Shaping a minibinder against a Phocaeicola discoidin domain-containing protein

The surface that the binder covered on this discoidin domain-containing protein from Phocaeicola ran from a helical stretch near the start of the chain, across several loops, to a patch of strands. Against it lay a minibinder of 73 residues folded into two helices. All structures and binding outcomes here came from computed predictions, with nothing measured.

Target sequence: MLNIPPDTQGKQNPKAIENILTLARQLGIENGKPFPKELKKPQSLITDATAEATSIYKNDTLHYGPSYAVDNDVSTSWMSADSLASMTVNLRKESKFQEIFLIIGENSITQLSIDKEDNGKWVPVYQSGVIPKQRGESFMGYGTISCKLDEPISAQRLQIRILQSNGKPSIYSVRLK

Starting binder sequence: SEIKAEIEELIKLIKRILRYKAALLALMKFDIESVKDDKKAYKELKYEYNKLEKSFEQNKAMFYILKKELKKQ

The two are predicted to dock like this:
């Protein structure tokens, strides 16, 4: 495969450009396919979870609803219309865990808290500080938040409250361990 | 030009693939930590992680090649 030399005077080397485009098309086709369905993911505490939210971008639940934060598709998200909002996660059963991991829209959430439901009441289990700006390469577009608890908790329902955001906060995935 | 337009479309496609794979790698890393005590699950998930990481690096290399070529157009 010929690379286009950085110091050539020709703006276009048709053979080298075409070779680059051919390889790019092949890589795009091979890598644009979804993860194979037969590849089983590990059992997850989020399996069959549901979610609700106080705010949905454009009121468009079909594209931005909270169920996308607990589905198995990292390319979809809940997106809030309001900069201050909350999302409730309902696990299929009461589960024990000590860490809540979030994939968010890049820098979209700068402070949050998490409560668990205990006897019909929301009880605080996690408070973030100011979440530092995450610097990534220009193609990433997401951030991560690892909410590590001081001790394990048991819960079936969690509420993630967004206390500060940089606009339209979004959550692409929730994981528990 | 036709070449410029095609490069722009390929960059868009590969950027979507990179974003998807980067998020999936982050989730898999978390999941690998969740199964550290299950040797079989750990080994299988680590193997899939390494495959995806290699694929991601190939896409990343092509992304930057296309970005450089676009600037020449």
């Amino acid at each position: 495969m010929l690379n286009i030399p950085p110091d050539t005077q020709g703006k276009q080397n048709p053979k080298a450009i075409e070779n680059i485009l051919t390889l790019a098309r092949q890589l795009g086709i091979e890598n644009g396919k979804p993860f194979p369905k037969e590849l089983k993911k590990p059992q997850s505490l989020i399996t069959d979870a549901t979610a609700e939210a106080t705010s949905i971008y454009k009121n468009d639940t079909l594209h931005y609803g909270p169920s996308y934060a607990v589905d198995n598709d990292v390319s979809t998200s809940w997106m809030s219309a309001d900069s201050l909002a909350s999302m409730t996660v309902n696990l299929r059963k009461e589960s024990k865990f000590q860490e809540i991991f979030l994939i968010i829209g890049e820098n979209s959430i700068t402070q949050l808290s998490i409560d668990k439901e205990d006897n019909g009441k929301w009880v605080p289990v996690y408070q973030s500080g100011v979440i530092p700006k995450q610097r990534g390469e220009s193609f990433m577009g997401y951030g991560t938040i690892s909410c590590k608890l001081d001790e394990p908790i048991s819960a079936q329902r969690l509420q993630i409250r967004i206390l500060q955001s940089n606009g339209k906060p979004s959550i692409y995935s929730v994981r528990l361990k | 030009s036709e070449i410029k337009a095609e490069i722009e479309e390929l960059i868009k496609l590969i950027k979507r693939i990179l974003r998807y794979k980067a998020a999936l790698l982050a989730l898999m890393k978390f999941d690998i930590e969740s199964v550290k005590d299950d040797k079989k699950a750990y080994k299988e998930l680590k193997y899939e992680y390494n495959k995806l990481e290699k694929s991601f690096e190939q896409n990343k290399a092509m992304f930057y090649i296309l970005k450089k070529e676009l600037k020449k157009q």

Each design was made from the working design, meaning the best one up to that point. The first introduced A23K in binder helix 1, where alanine had rested against the target's V74 and Y142. It came out ahead in the prediction and became the working design. Lysine kept those contacts, reached target I103 and Y172, and hydrogen-bonded to the V74 backbone. Its long hydrocarbon stem probably filled spare room while its amine found a polar partner, outweighing contacts lost toward the binder's far end.

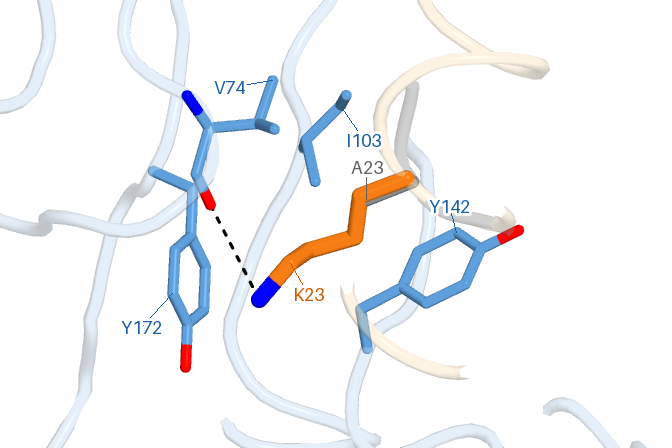
A23K beside target V74, I103, Y142 and Y172, with the old side chain gray, the new one orange and target residues blue. Each close-up shows one of several predicted models, with close polar atoms joined by dashes; the text goes by what most predictions agree on, which may be fewer bonds.

L13K replaced a helix 1 leucine that lay against target G28. Predicted affinity was about the same, and the change was not kept. Lysine found no lasting partner, which suggested that the original contact had contributed little.

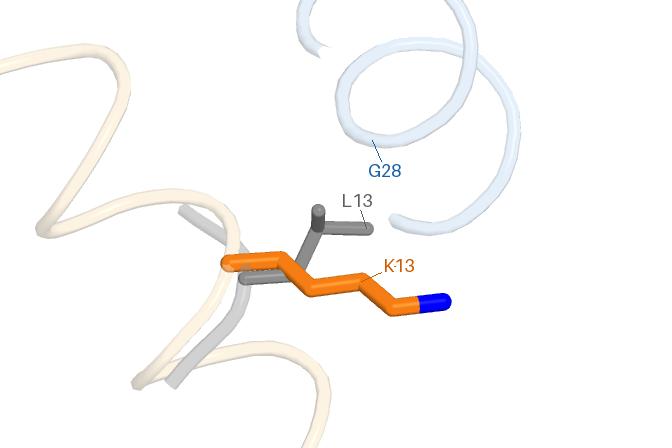
L13K near target G28.

The next design paired E6D in helix 1 with L52N in helix 2. The glutamate had formed a salt bridge with target R25, while the leucine had no regular target contact. The pair came out level in the prediction and was set aside. Aspartate preserved the bridge, plausibly because it kept the charge, and asparagine stayed off the interface.

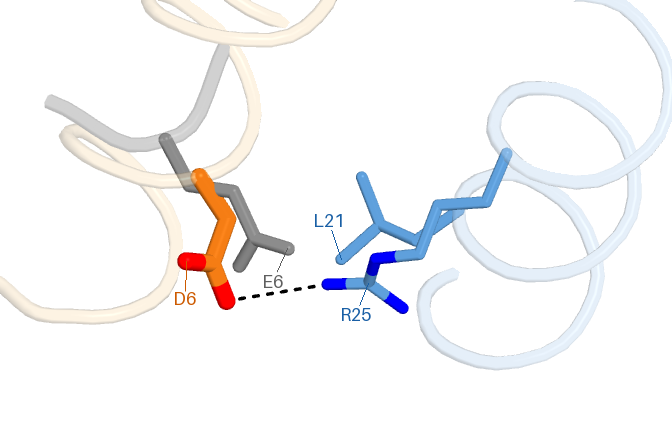
E6D with target L21 and R25.

L27I and F30Y altered helix 1 where it met the strands. Binder L27 had touched target V74, F101, I103, S173 and R175, and binder F30 had touched target E99, F101 and R175 through K177. Predicted affinity was far lower, so neither change was kept. Isoleucine lost target V74 and S173, and tyrosine lost L176. Branching near the backbone or the added hydroxyl may have spoiled the fit, but this design could not separate them.

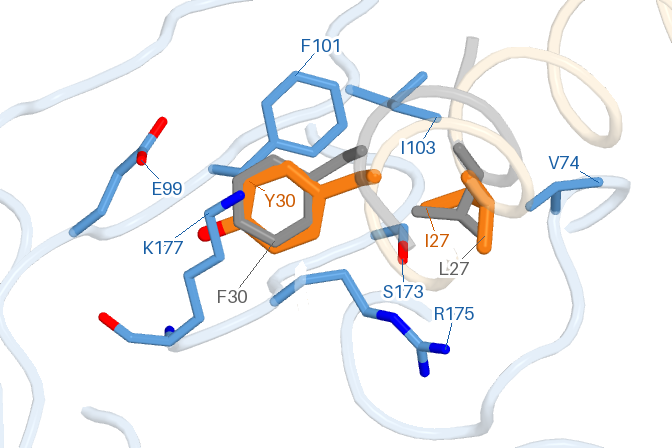
L27I and F30Y among target V74, E99, F101, I103, S173, R175 and K177.

In helix 2, E69L replaced a glutamate that only grazed target I17 and I20. By the model, the design was about as likely to bind, and glutamate stayed. Leucine settled against target I17, but binder L10 lost target L21, so gain and loss may have cancelled.

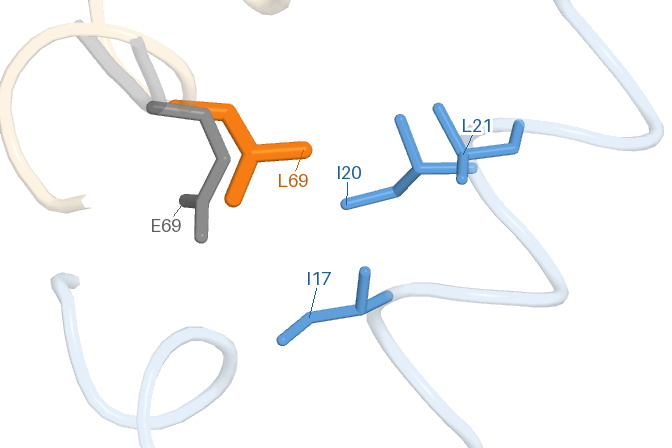
E69L beside target I17, I20 and L21.

I17F enlarged a helix 1 residue that leaned on target N31. The prediction showed no real difference, leaving the working design in place. Phenylalanine met the same asparagine, and its ring apparently found nothing more to grip.

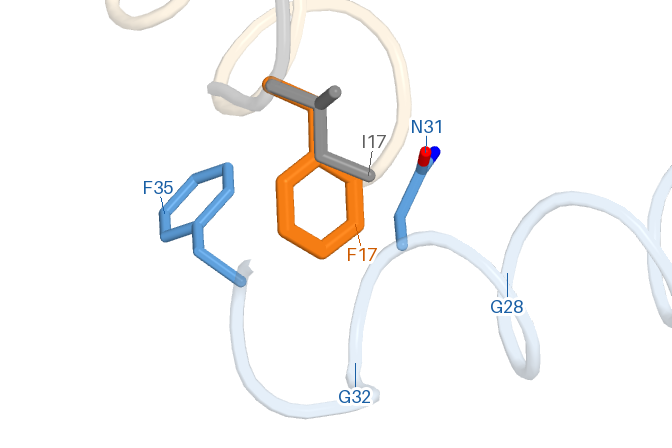
I17F with target G28, N31, G32 and F35.

I7V and L10V shortened neighbours on helix 1, the first brushing target L21 and the second contacting target L21, A24 and R25. Predicted affinity held steady, and the pair was dropped. Binder V7 now sat against target L21, while binder V10 lost target R25 and helix 2 shed some packing. This end seemed tolerant of smaller side chains.

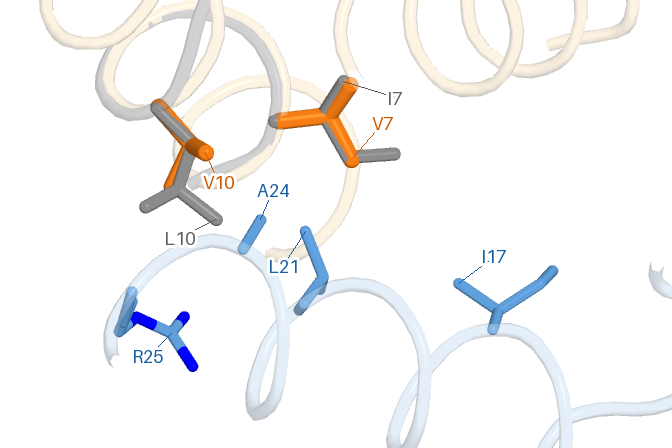
I7V and L10V facing target I17, L21, A24 and R25.

R19H changed a helix 1 arginine that lay along target F139 and M140 and hydrogen-bonded to the F139 backbone. It finished even in the prediction, so arginine remained. Histidine bonded to the backbone of target M140 and touched M140 and G141, probably trading one hold on the loop for a comparable one.

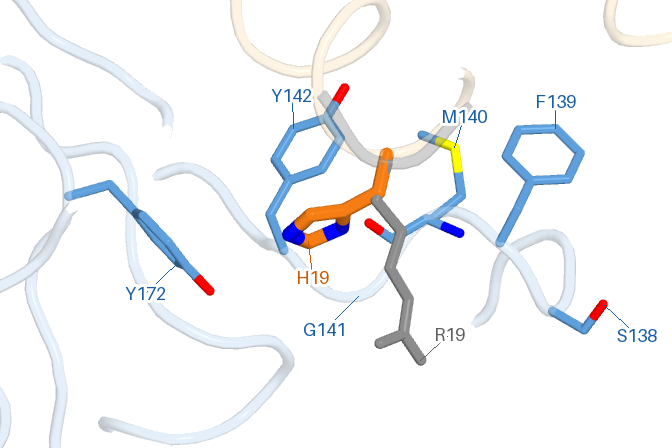
R19H beside target S138 through Y142 and Y172.

Another design combined E6W and F30Q in helix 1 with F56L and L66V in helix 2. The old residues had engaged, respectively, the target's R25, strand patch, F139 and A24. The combination was expected to reduce affinity and was discarded. The binder shifted, and tryptophan spread over the target's N-terminal residues and I20, L21 and A24. However, glutamine kept only target F101, leucine lost F139, and valine moved to I20. The lost aromatic packing may have outweighed the tryptophan's gains, though no change was isolated.

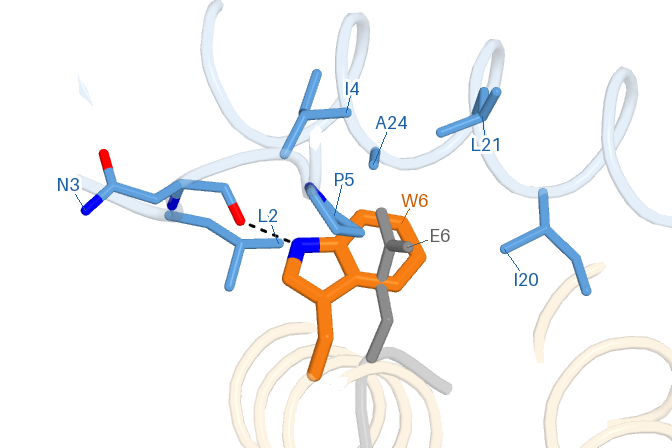
E6W among target L2 through P5, I20, L21 and A24.

E6Q and A22F in helix 1 came with L45E and M62W in helix 2. On the target, the glutamate had paired with R25, the alanine had held Y142, the leucine had skimmed P42, and the methionine had covered L23, A24 and L27. This design fell far behind in the prediction and was not kept. In a shifted pose, the salt bridge vanished, phenylalanine met target M140 and Y142, the new glutamate grazed K40, and tryptophan retained only L23. The bulkier rings may have displaced the binder, but the cause remained unresolved.

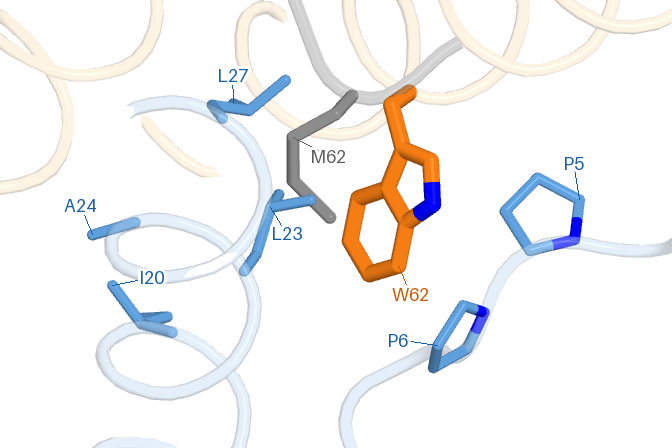
M62W near target P5, P6, I20, L23, A24 and L27.

R19Q and L27M changed the helix 1 arginine on target F139 and M140 and the leucine between target V74 and the strands. Predicted affinity was higher, and both entered the working design. Glutamine kept the hydrogen bond to the target's F139 backbone and touched G141, while methionine retained only V74 and R175. Binder K67 gained a hydrogen bond to target S138. These mixed gains and losses did not clearly explain the result.

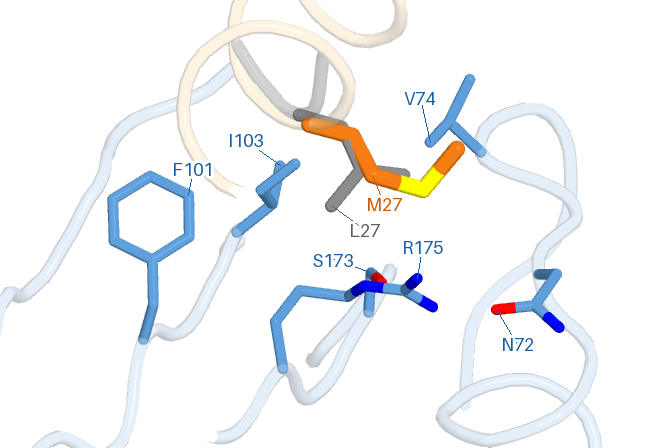
L27M with target N72, V74, F101, I103, S173 and R175.

L10Q, Q19H, A22S and S34A all lay along helix 1. The old residues had contacted, in order, target A24 and R25, F139 and G141, Y142, and, faintly, L176 and K177. By the model, this design was more likely to bind, and it became the working design. Glutamine kept target A24, histidine bonded to the M140 backbone and lay along M140 through Y142, serine made a backbone hydrogen bond with Y142, and alanine settled on K177. Binder K23 also regained its bond to target V74. Closer seating against the loops may have helped, although credit belonged to the set.

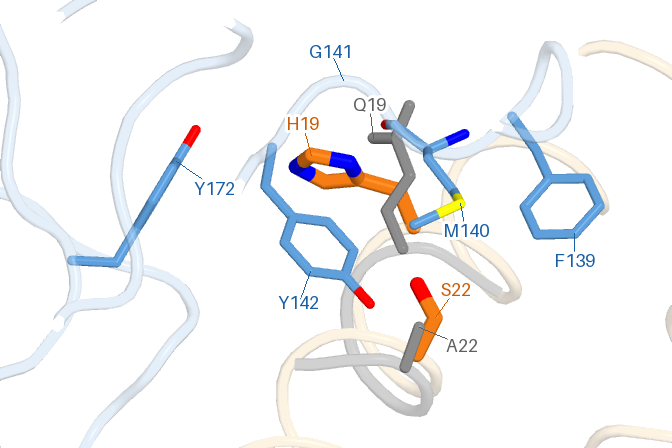
Q19H and A22S beside target F139 through Y142 and Y172.

K15Y and A26R in helix 1 were joined by F56R and E69D in helix 2. Binder K15 and F56 had both contacted target F139. The alanine had lightly touched target F101, I103 and Y142, and the glutamate had rested on I20. Predicted affinity was much lower, and the working design stood. The binder moved, its new R26 met target M140 and Y142, and the other changed positions lost steady contact. Crowding at binder position 26 and poorer cover of target F139 were both plausible causes.

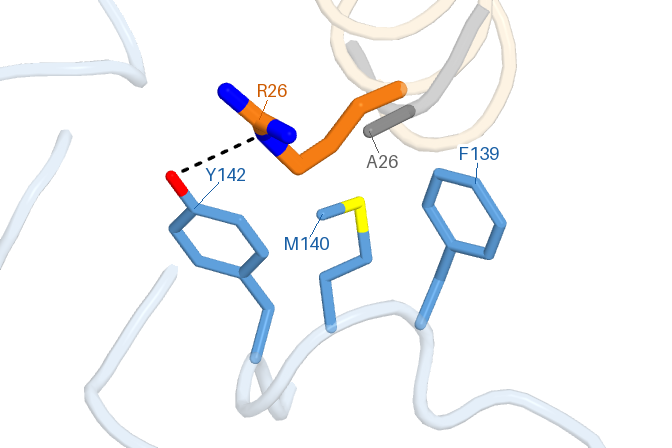
A26R with target F139, M140 and Y142, the old binder laid onto the new pose.

D31I replaced the helix 1 aspartate that formed a salt bridge with target R175. This change was expected to reduce affinity sharply and was rejected. The model could no longer place the binder reliably, so no new contacts could be read. A hydrophobic side chain cannot balance arginine's charge, and that pairing had probably helped to anchor the helix.

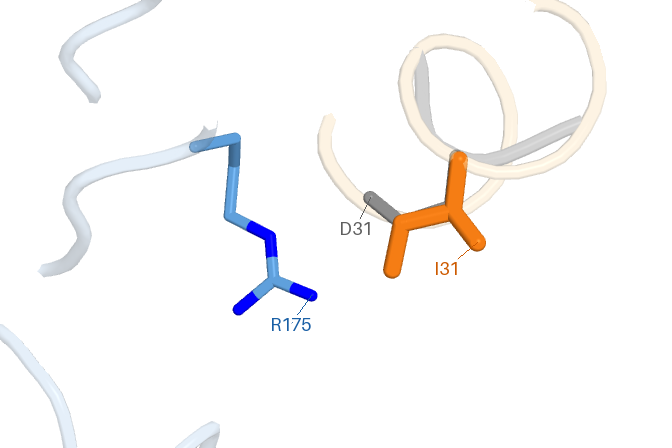
D31I near target R175, the variant laid onto the earlier design's pose.

F30Y was then made alone, at the helix 1 ring lying on target E99, F101 and R175 through K177. It came out behind in the prediction, and phenylalanine stayed. Tyrosine kept those contacts and added a hydrogen bond to the target's K177 backbone, while binder H19 lost target Y142 and binder E33 lost target K177. Stripping water from the hydroxyl or making room for it may have cost more than the bond repaid.

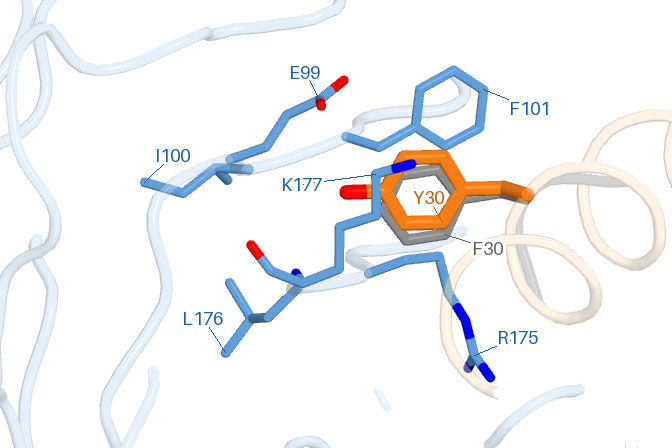
F30Y among target E99 through F101 and R175 through K177.

S55N enlarged a helix 2 serine resting on target N31. Predicted affinity was essentially unchanged, and serine was retained. Asparagine only brushed that residue, suggesting that close contact here mattered little.

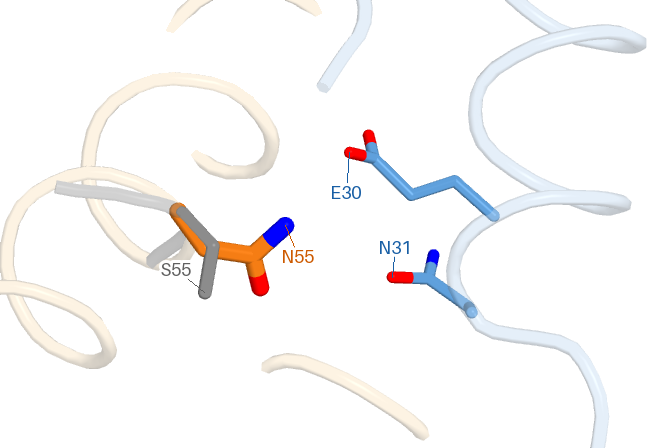
S55N beside target E30 and N31.

The best design overall was the twelfth, which carried L10Q, R19H, A22S, A23K, L27M and S34A relative to the start. It came out far ahead of the starting binder in the prediction, with a confidently modelled interface.

Final binder sequence: SEIKAEIEEQIKLIKRILHYKSKLLAMMKFDIEAVKDDKKAYKELKYEYNKLEKSFEQNKAMFYILKKELKKQ

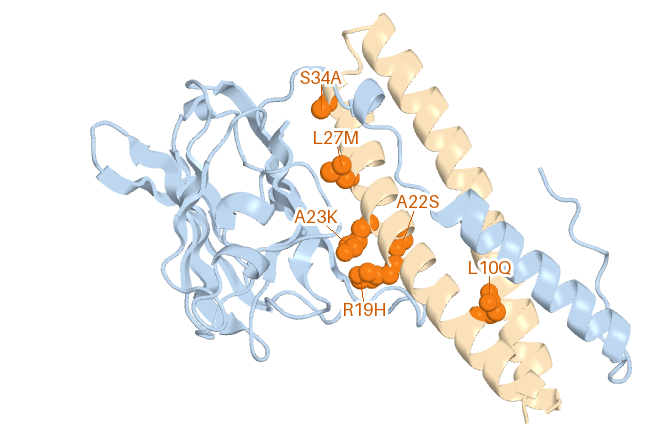
The whole final complex, with the target pale blue, the binder pale orange and side chains that differ from the start as orange spheres.

The predictions favored a binder anchored through helix 1. The clearest evidence supported lysine at 23 reaching the target's V74 backbone, phenylalanine at 30 on the strand patch, and aspartate at 31 opposite target R175. Histidine at 19, serine at 22 and methionine at 27 were favored only within combinations. Binder K15, L18, F56 and F63 surrounded target F139, and binder M62 lay on the target's helical stretch, though none was tested alone. Binder positions 7, 10, 13, 17, 52, 55 and 69 tolerated at least some change. The predictions argued against removing the acid at 31 or adding polarity at 30 and, less certainly, against bulky residues at 22, 26 and 62, isoleucine at 27, or losing the ring at 56.